Student: The target is ribonuclease VapC from Luteitalea: MTTPVHLDTSFLVRSVCPENVEAASLLEWLEQGRPVMISAMVWAEFLCGPLTDGQRTLAMQVVGEPVAVGGREAELAARLYNTSGRRRGSLADCLIAAAAIEGGAPLATADNSFARFADAGLLLA

The starting nanobody is: QVQLVETGGGLVQAGGSLRLSCAASGNTSNFIVMGWFRQAPGKQRELVAAIWIVGMEIYADSVKGRFTISRDNTKGSVYLQMNSLKPEDTAVYYCAAVERTPGRVVKAYWGRGTQVTVSS

Modelled complex:
């Protein structure tokens, strides 16, 4: 049984560009039958960036329907925010981490700042 | 049920060329990416090249400029043109395809592999 992996926005953006190592990592997970998932927060951030139609379509095919942000994710994100210094602008990262934790999946990211959530149960891919 | 069959492997001298083909049978309409992996004796399986249905191509650094992947979406076939072959390219080459099914489930299919041997 293959454990899924969640992506943050930085990883997803890099994975749709063929020159980045994230693109190869993504393929290796898919060939292993490992589902790749994102929260709705990641999807919103990704779509705000400059994308070609091909990149948007590729991302939709890889991740499928984004995971909704519900009450459980919101409550955990608030706890992550409150215990990690209440940094302005960090709530999106807290929501992204909360989705991975609630989904029982490691988070793949190109952003080193997510390591601060390890004590709260975030595993990094 | 989906099956992948590789053809085109064989023995070739260094500097030569081979063209690998992968034929897919069954329903290929949900394939999102197809590609080639290889495994040399005593080594881990590694990506060689992949092509997404939207056309994006990915190559391992070791084969860039020498190998070209292509795909016939109507037939669900994928091809690997291998030029300027080196002894280091000797391996079993596997065709792989990834299908997205409803929901968040992915399913990977693998061929049985074809041997490529490059003599010096």
């Amino acid at each position: 049984m293959t454990t899924p992996v969640h992506l943050d926005t930085s990883f997803l953006v890099r994975s749709v560009c063929p020159e980045n190592v994230e693109a190869a990592s993504l393929l290796e997970w898919l060939e292993q039958g490992r589902p790749v998932m994102i929260s709705a927060m990641v999807w919103a951030e990704f779509l705000c960036g400059p994308l070609t139609d091909g990149q948007r379509t590729l991302a939709m095919q890889v991740v499928g329907e984004p995971v909704a942000v519900g009450g459980r994710e919101a409550e955990l994100a608030a706890r992550l925010y409150n215990t990690s210094g209440r940094r302005r602008g960090s709530l999106a990262d807290c929501l992204i981490a909360a989705a991975a934790i609630e989904g029982g999946a490691p988070l793949a990211t190109a952003d080193n700042s997510f390591a601060r959530f390890a004590d709260a149960g975030l595993l990094l891919a | 049920q989906v099956q992948l069959v590789e053809t085109g492997g064989g023995l070739v001298q260094a500097g030569g060329s081979l063209r690998l083909s992968c034929a897919a049978s069954g329903n290929t309409s949900n394939f999102i990416v197809m590609g080639w992996f290889r495994q040399a004796p005593g080594k881990q399986r590694e990506l060689v090249a992949a092509i997404w249905i939207v056309g994006m191509e990915i190559y391992a650094d070791s084969v860039k400029g020498r190998f070209t992947i292509s795909r016939d979406n109507t037939k669900g076939s994928v091809y690997l043109q291998m030029n300027s072959l080196k002894p280091e390219d000797t391996a079993v080459y596997y065709c792989a395809a990834v299908e997205r099914t409803p929901g968040r489930v992915v399913k990977a299919y693998w061929g049985r592999g074809t041997q490529v041997t490059v003599s010096s």

Residues are numbered sequentially along each chain. All structures and binding outcomes here are computed, and none has been measured.

Does the binder candidate I32T/I58R undermine what the starting design already does well?

Tutor: Yes, it is predicted to undermine it badly. Binder I32 in CDR1 rests against target Q61, and I58 in CDR2 against target P18 and A23. The candidate has no reliable pose. Making both nonpolar contacts polar may be costly, but their effects can't be separated. The starting design remains the parent, the best design so far.

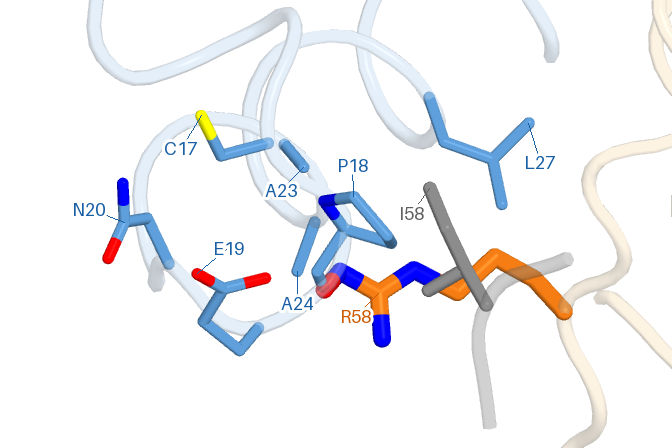
Binder I58R near target P18, A23 and L27, with the old side chain gray, the new one orange and target residues blue. Dashes in these pictures mark polar contacts in a single prediction; the text counts only contacts that most of the models share.

Student: How would V33W/A108K change the interaction?

Tutor: It would greatly weaken it, by prediction. Binder V33 touches target L27, and binder A108 lies against target E31. Both replacements are much larger and may crowd this helix. Lysine could in principle pair with glutamate, but no dependable pose emerges to support that.

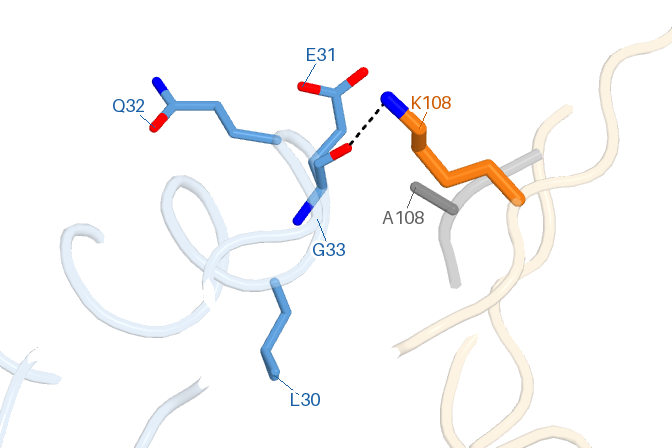
Binder A108K beside target L30, E31, Q32 and G33.

Student: Predict the consequence of M56K/R104Q for target engagement.

Tutor: Probably much weaker engagement. Binder M56 nestles among target V16, P18 and L58, while R104 in CDR3 touches target M37 and hydrogen-bonds to the backbone of E65 and P66. The new contacts are uncertain, but a charged lysine plausibly suits that nonpolar patch poorly.

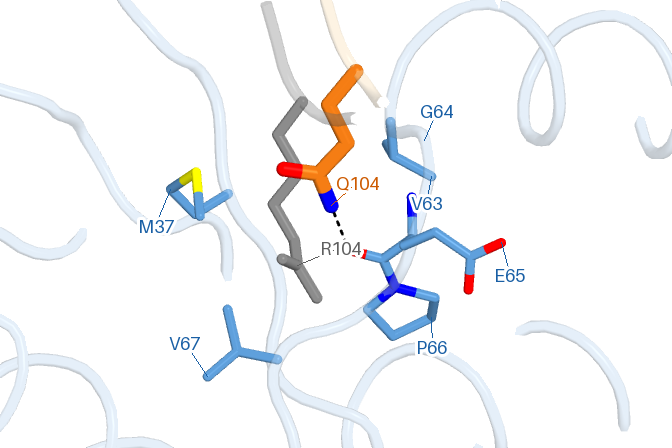
Binder R104Q near target M37, E65 and P66.

Student: Describe the expected binding consequence of E57K/R100K/A108Y.

Tutor: Decline, and a large one. In the parent, E57 grazes target P18, R100 hydrogen-bonds to the target's Q61 backbone, and A108 meets target E31. This candidate reverses a charge, shortens a donor and adds a bulky ring. Without a trustworthy pose, the cause stays open.

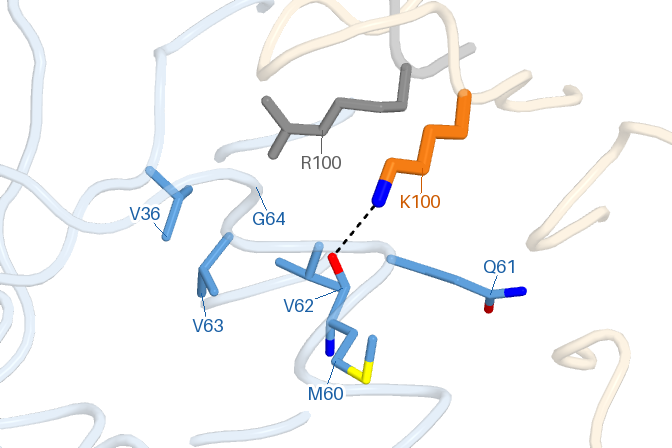
Binder R100K near target M60, Q61 and V62.

Student: What happens to binding if we go with V33M/R104Y?

Tutor: Predicted binding gets much weaker. Binder M33 still touches target L27, as valine does. Binder Y104 lies against target E65 and keeps the bond to its backbone, but loses target M37 and P66. Those losses or methionine's extra length could matter, though the contacts hardly explain so large a drop.

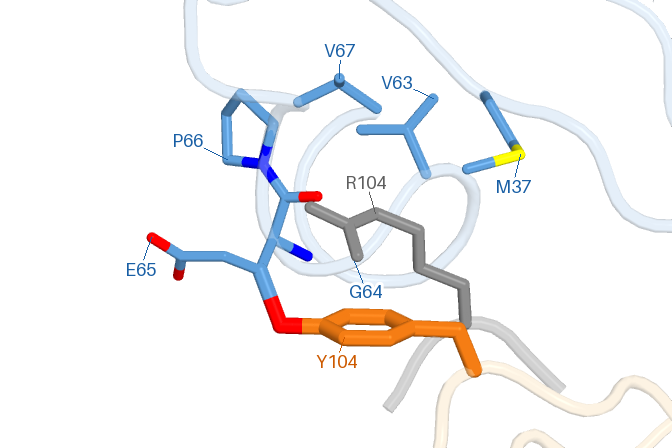
Binder R104Y with target M37, G64, E65 and P66.

Student: Is A50G/V54I/R100N going to bind worse?

Tutor: No, about equally in the prediction, so the parent stays. Binder G50 nearly loses alanine's contact with target L27, while binder I54 adds target G54 to T57 and L58. Binder N100 keeps the bond to the target's Q61 backbone. Elsewhere, binder L47 and W52 gain target E28 and L26, respectively, and binder R104 loses its bond to target P66. Gains and losses may cancel.

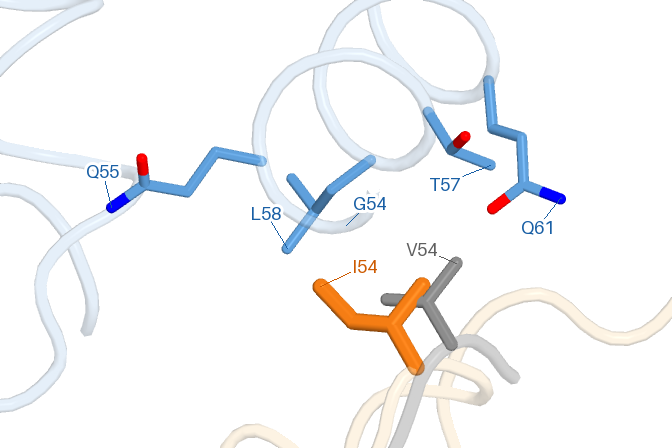
Binder V54I beside target G54, T57 and L58.

Student: Does I32V/R104K undermine what the parent does well?

Tutor: Yes, predicted binding is weaker. Binder V32 retains the contact with target Q61. Binder K104 sits against target E65 and still bonds to its backbone, but gives up target M37 and P66. Even conservative replacements can alter reach and hydrogen bonding, and either one could be responsible.

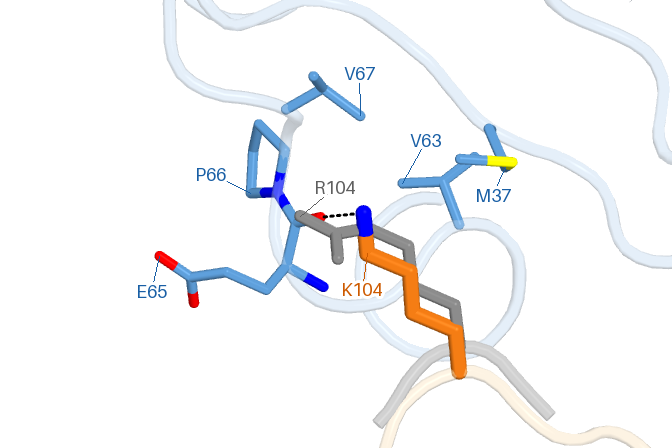
Binder R104K near target M37, E65 and P66.

Student: How would I32S/E57R change the interaction?

Tutor: It would be expected to weaken it sharply. Serine removes much of the surface that binder I32 lays against target Q61, and arginine reverses the charge of binder E57, which only skims target P18. Lost packing is a plausible cause, but the candidate can't be placed with confidence.

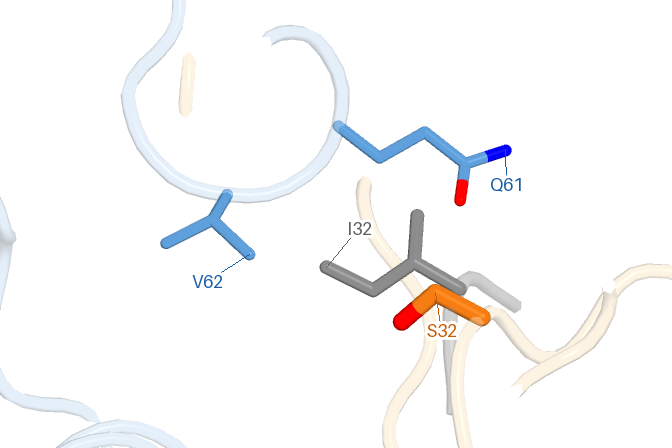
Binder I32S beside target Q61 and V62.

Student: Predict the consequence of V54W/R100K for engagement.

Tutor: Probably far weaker engagement, with no settled pose. Binder V54 fits against target T57 and L58, where isoleucine seems tolerated but tryptophan may be too large. Lysine might also disturb binder R100's bond to the target's Q61 backbone.

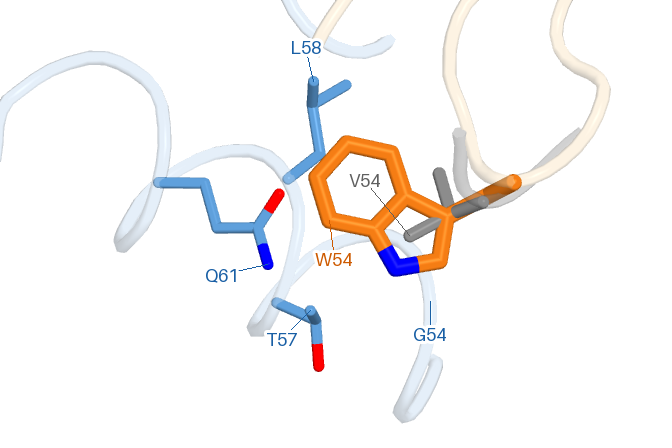
Binder V54W near target G54, T57, L58 and Q61.

Student: Give me a verdict on the predicted effect of A50Y/A108N.

Tutor: Decline, a steep one. The two binder alanines lie against target L27 and E31, respectively, about a helical turn apart. I would infer that room is limited along that face, though there is no reliable pose to show a clash.

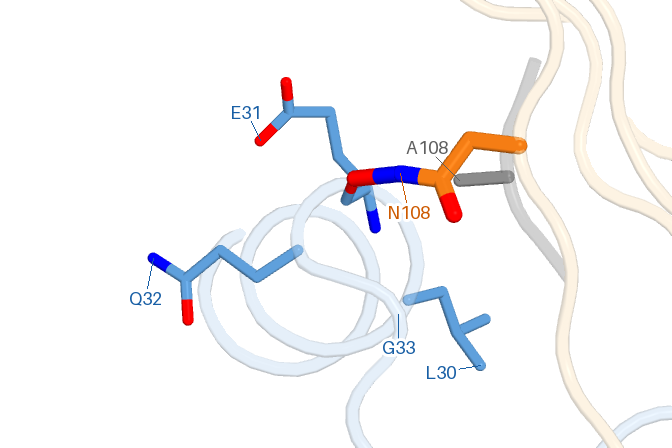
Binder A108N beside target L30, E31 and Q32.

Student: What happens if we go with M56E/E57W?

Tutor: Computed binding gets far weaker. Binder E56 only brushes target P18, losing methionine's fit against target V16, P18 and L58. Binder W57 remains as marginal as the glutamate, and binder V54 loses target L58 too. With either charge at binder position 56 appearing in a poor candidate, this patch seems to prefer a nonpolar partner.

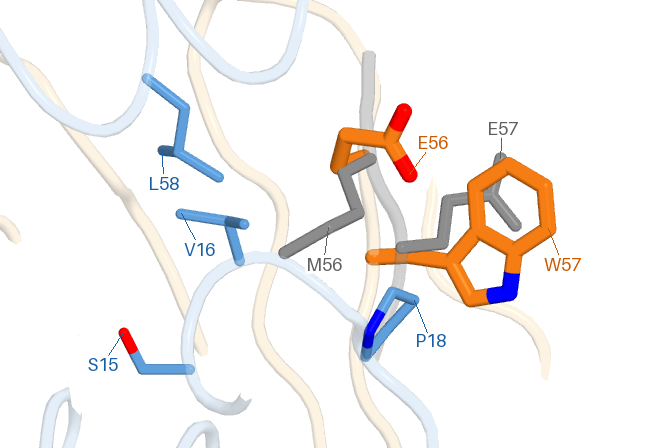
Binder M56E/E57W near target S15, V16, P18 and L58.

Student: Is W52Y/I58L going to bind worse?

Tutor: No, it is predicted to bind better, and it becomes the parent. Binder W52 touches target L30, L58 and V62, whereas Y52 keeps only target L58. The binder's new L58 holds target A23 but not P18. Binder F37 gains target L27, and binder L47 loses target A24. A smaller ring and a differently branched chain may fit more comfortably, but the contacts alone don't explain the gain.

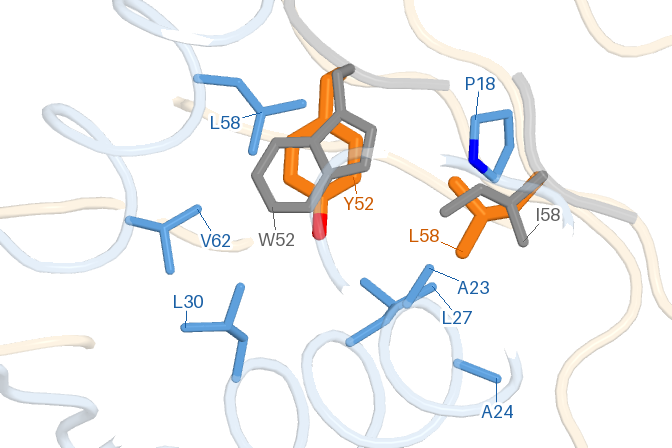
Binder W52Y/I58L with target P18, A23, L27, L30, L58 and V62.

Student: Does I32N/I53L/L58F undermine this parent's strengths?

Tutor: Yes, severely, according to the prediction. In this parent, I32 meets target Q61 and V62, I53 grazes target Q61, and L58 touches target A23. No convincing pose remains. A polar amide at binder position 32 or a rigid ring at 58 could spoil the packing.

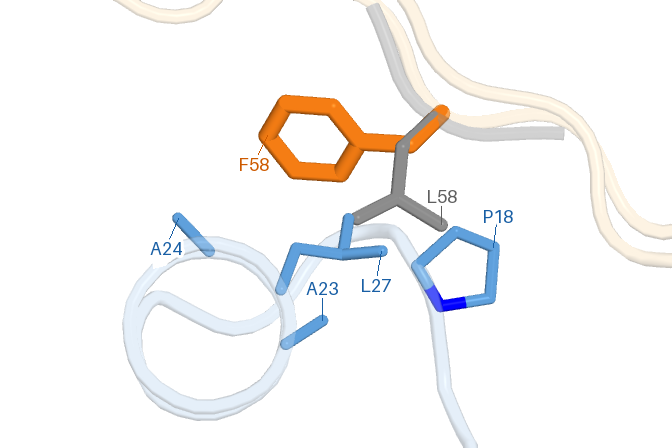
Binder L58F near target P18, A23, A24 and L27.

Student: How would I32S/I53R/V98I change the interaction?

Tutor: It would greatly weaken the modelled interaction, and the pose changes. Binder S32 hydrogen-bonds to target Q61 in place of isoleucine's packing, and binder R53 finds no stable partner. Binder position 98 moves from target L30 to L27 and V62. With the whole binder repositioned, no single replacement can take the blame.

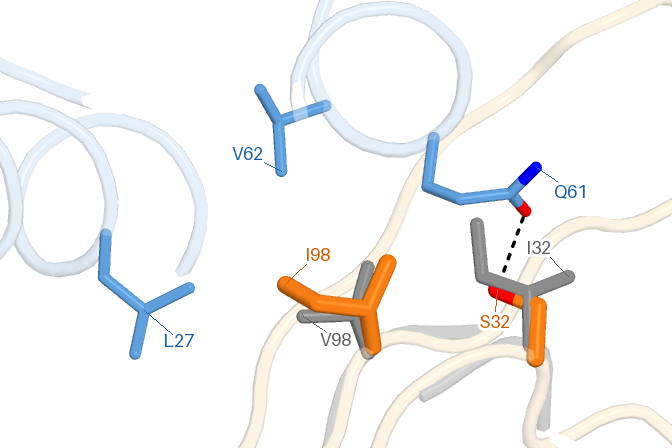
Binder V98I and I32S near target L27, Q61 and V62, with the old binder overlaid on the new pose.

Student: Predict the consequence of V106T/A108T for engagement.

Tutor: Probably stronger engagement, and this becomes the parent. Binder V106 and A108 simply lean on target L30 and E31, whereas the threonines hydrogen-bond to those residues' backbones. Binder Y52 gains target L30 and binder V105 gains target P35, though binder F37 loses target L27. Backbone carbonyls are often exposed where a helix ends, so compact side chains with hydroxyls may suit this spot.

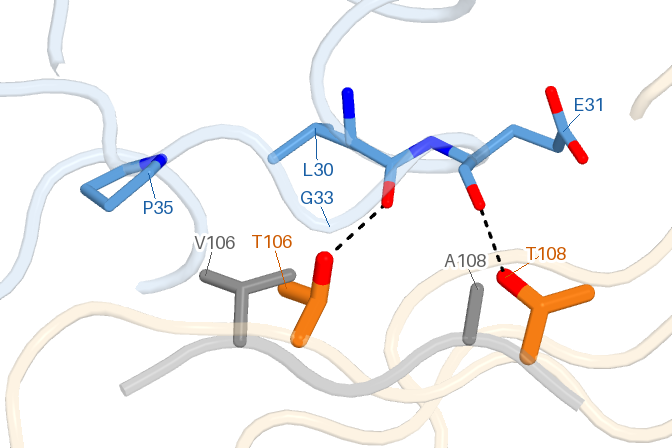
Binder V106T/A108T beside target L30, E31, G33 and P35.

Student: Describe the expected consequence of L58V/R104W/T108R.

Tutor: Decline, by a wide margin. Binder V58 adds target A24. Binder W104 lies on target G64 and E65, losing M37 and the E65 backbone bond. Binder R108 keeps the bond to target E31 and spreads onto Q32 and G33. However, binder Y52 loses target L30, binder T106 loses its bond there, and binder V105 leaves target P35. The bulky newcomers may make their contacts at the expense of the neighbors' fit.

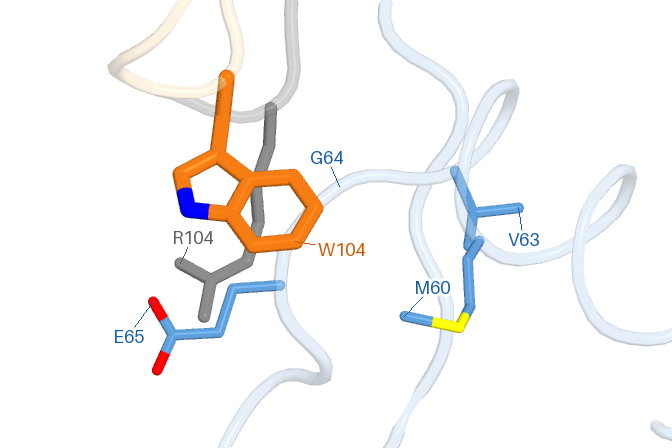
Binder R104W near target V63, G64 and E65, with the old binder overlaid on the new pose.

Student: What happens to binding with V98I/R100L/R104N?

Tutor: It is predicted to improve, so these replacements are kept. Binder I98 reaches target E31 as well as L30. Binder L100 rests on target Q61, giving up arginine's bonds to the target's Q61 and V62 backbone. Binder N104 leaves target M37 and E65 to bond with that Q61 backbone and touch G64. Binder A50 gains target L27, while binder F37 and V105 lose target E31 and P35. Asparagine seems to take over a role from binder R100, so the replacements may depend on one another.

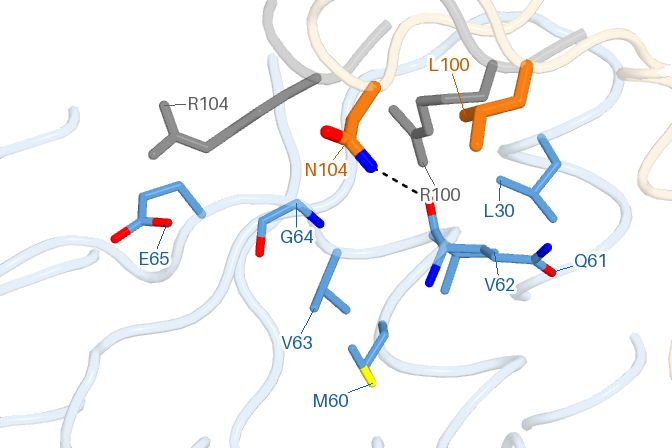
Binder R104N and R100L near target Q61, V62, G64 and E65.

Student: Which design is best overall?

Tutor: The one carrying W52Y/I58L/V98I/R100L/R104N/V106T/A108T. Its predicted binding is far better than the starting design's, and its interface is modelled with confidence. Its sequence is: QVQLVETGGGLVQAGGSLRLSCAASGNTSNFIVMGWFRQAPGKQRELVAAIYIVGMELYADSVKGRFTISRDNTKGSVYLQMNSLKPEDTAVYYCAAIELTPGNVTKTYWGRGTQVTVSS

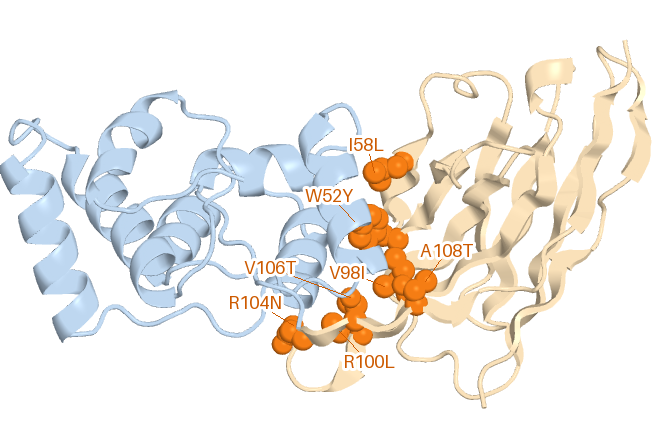
The final complex, with the target pale blue, the binder pale orange and side chains that differ from the start as orange spheres.

Student: What does this target want from a binder?

Tutor: The predictions favor closely fitted, mostly nonpolar side chains across its helices. Binder V33, L47, A50 and L58 gather around target L27. Binder Y52, V54 and M56 cover target L58, with the methionine also reaching target V16 and P18. Binder I98 spans target L30 and E31, binder W110 meets target E31, and binder L100 meets target Q61.

Around that surface, they favor short, neutral polar side chains that bond to the target's backbone: binder T106 to target L30, T108 to E31 and N104 to Q61.

They disfavor candidates with a charge at binder position 56, a polar residue at 32, arginine or phenylalanine at 58, much more bulk at 33, 50 or 54, or anything larger than threonine at 108. Every candidate combines replacements, so these preferences are inferences, and the best-supported choices are the groups that improve predicted binding together.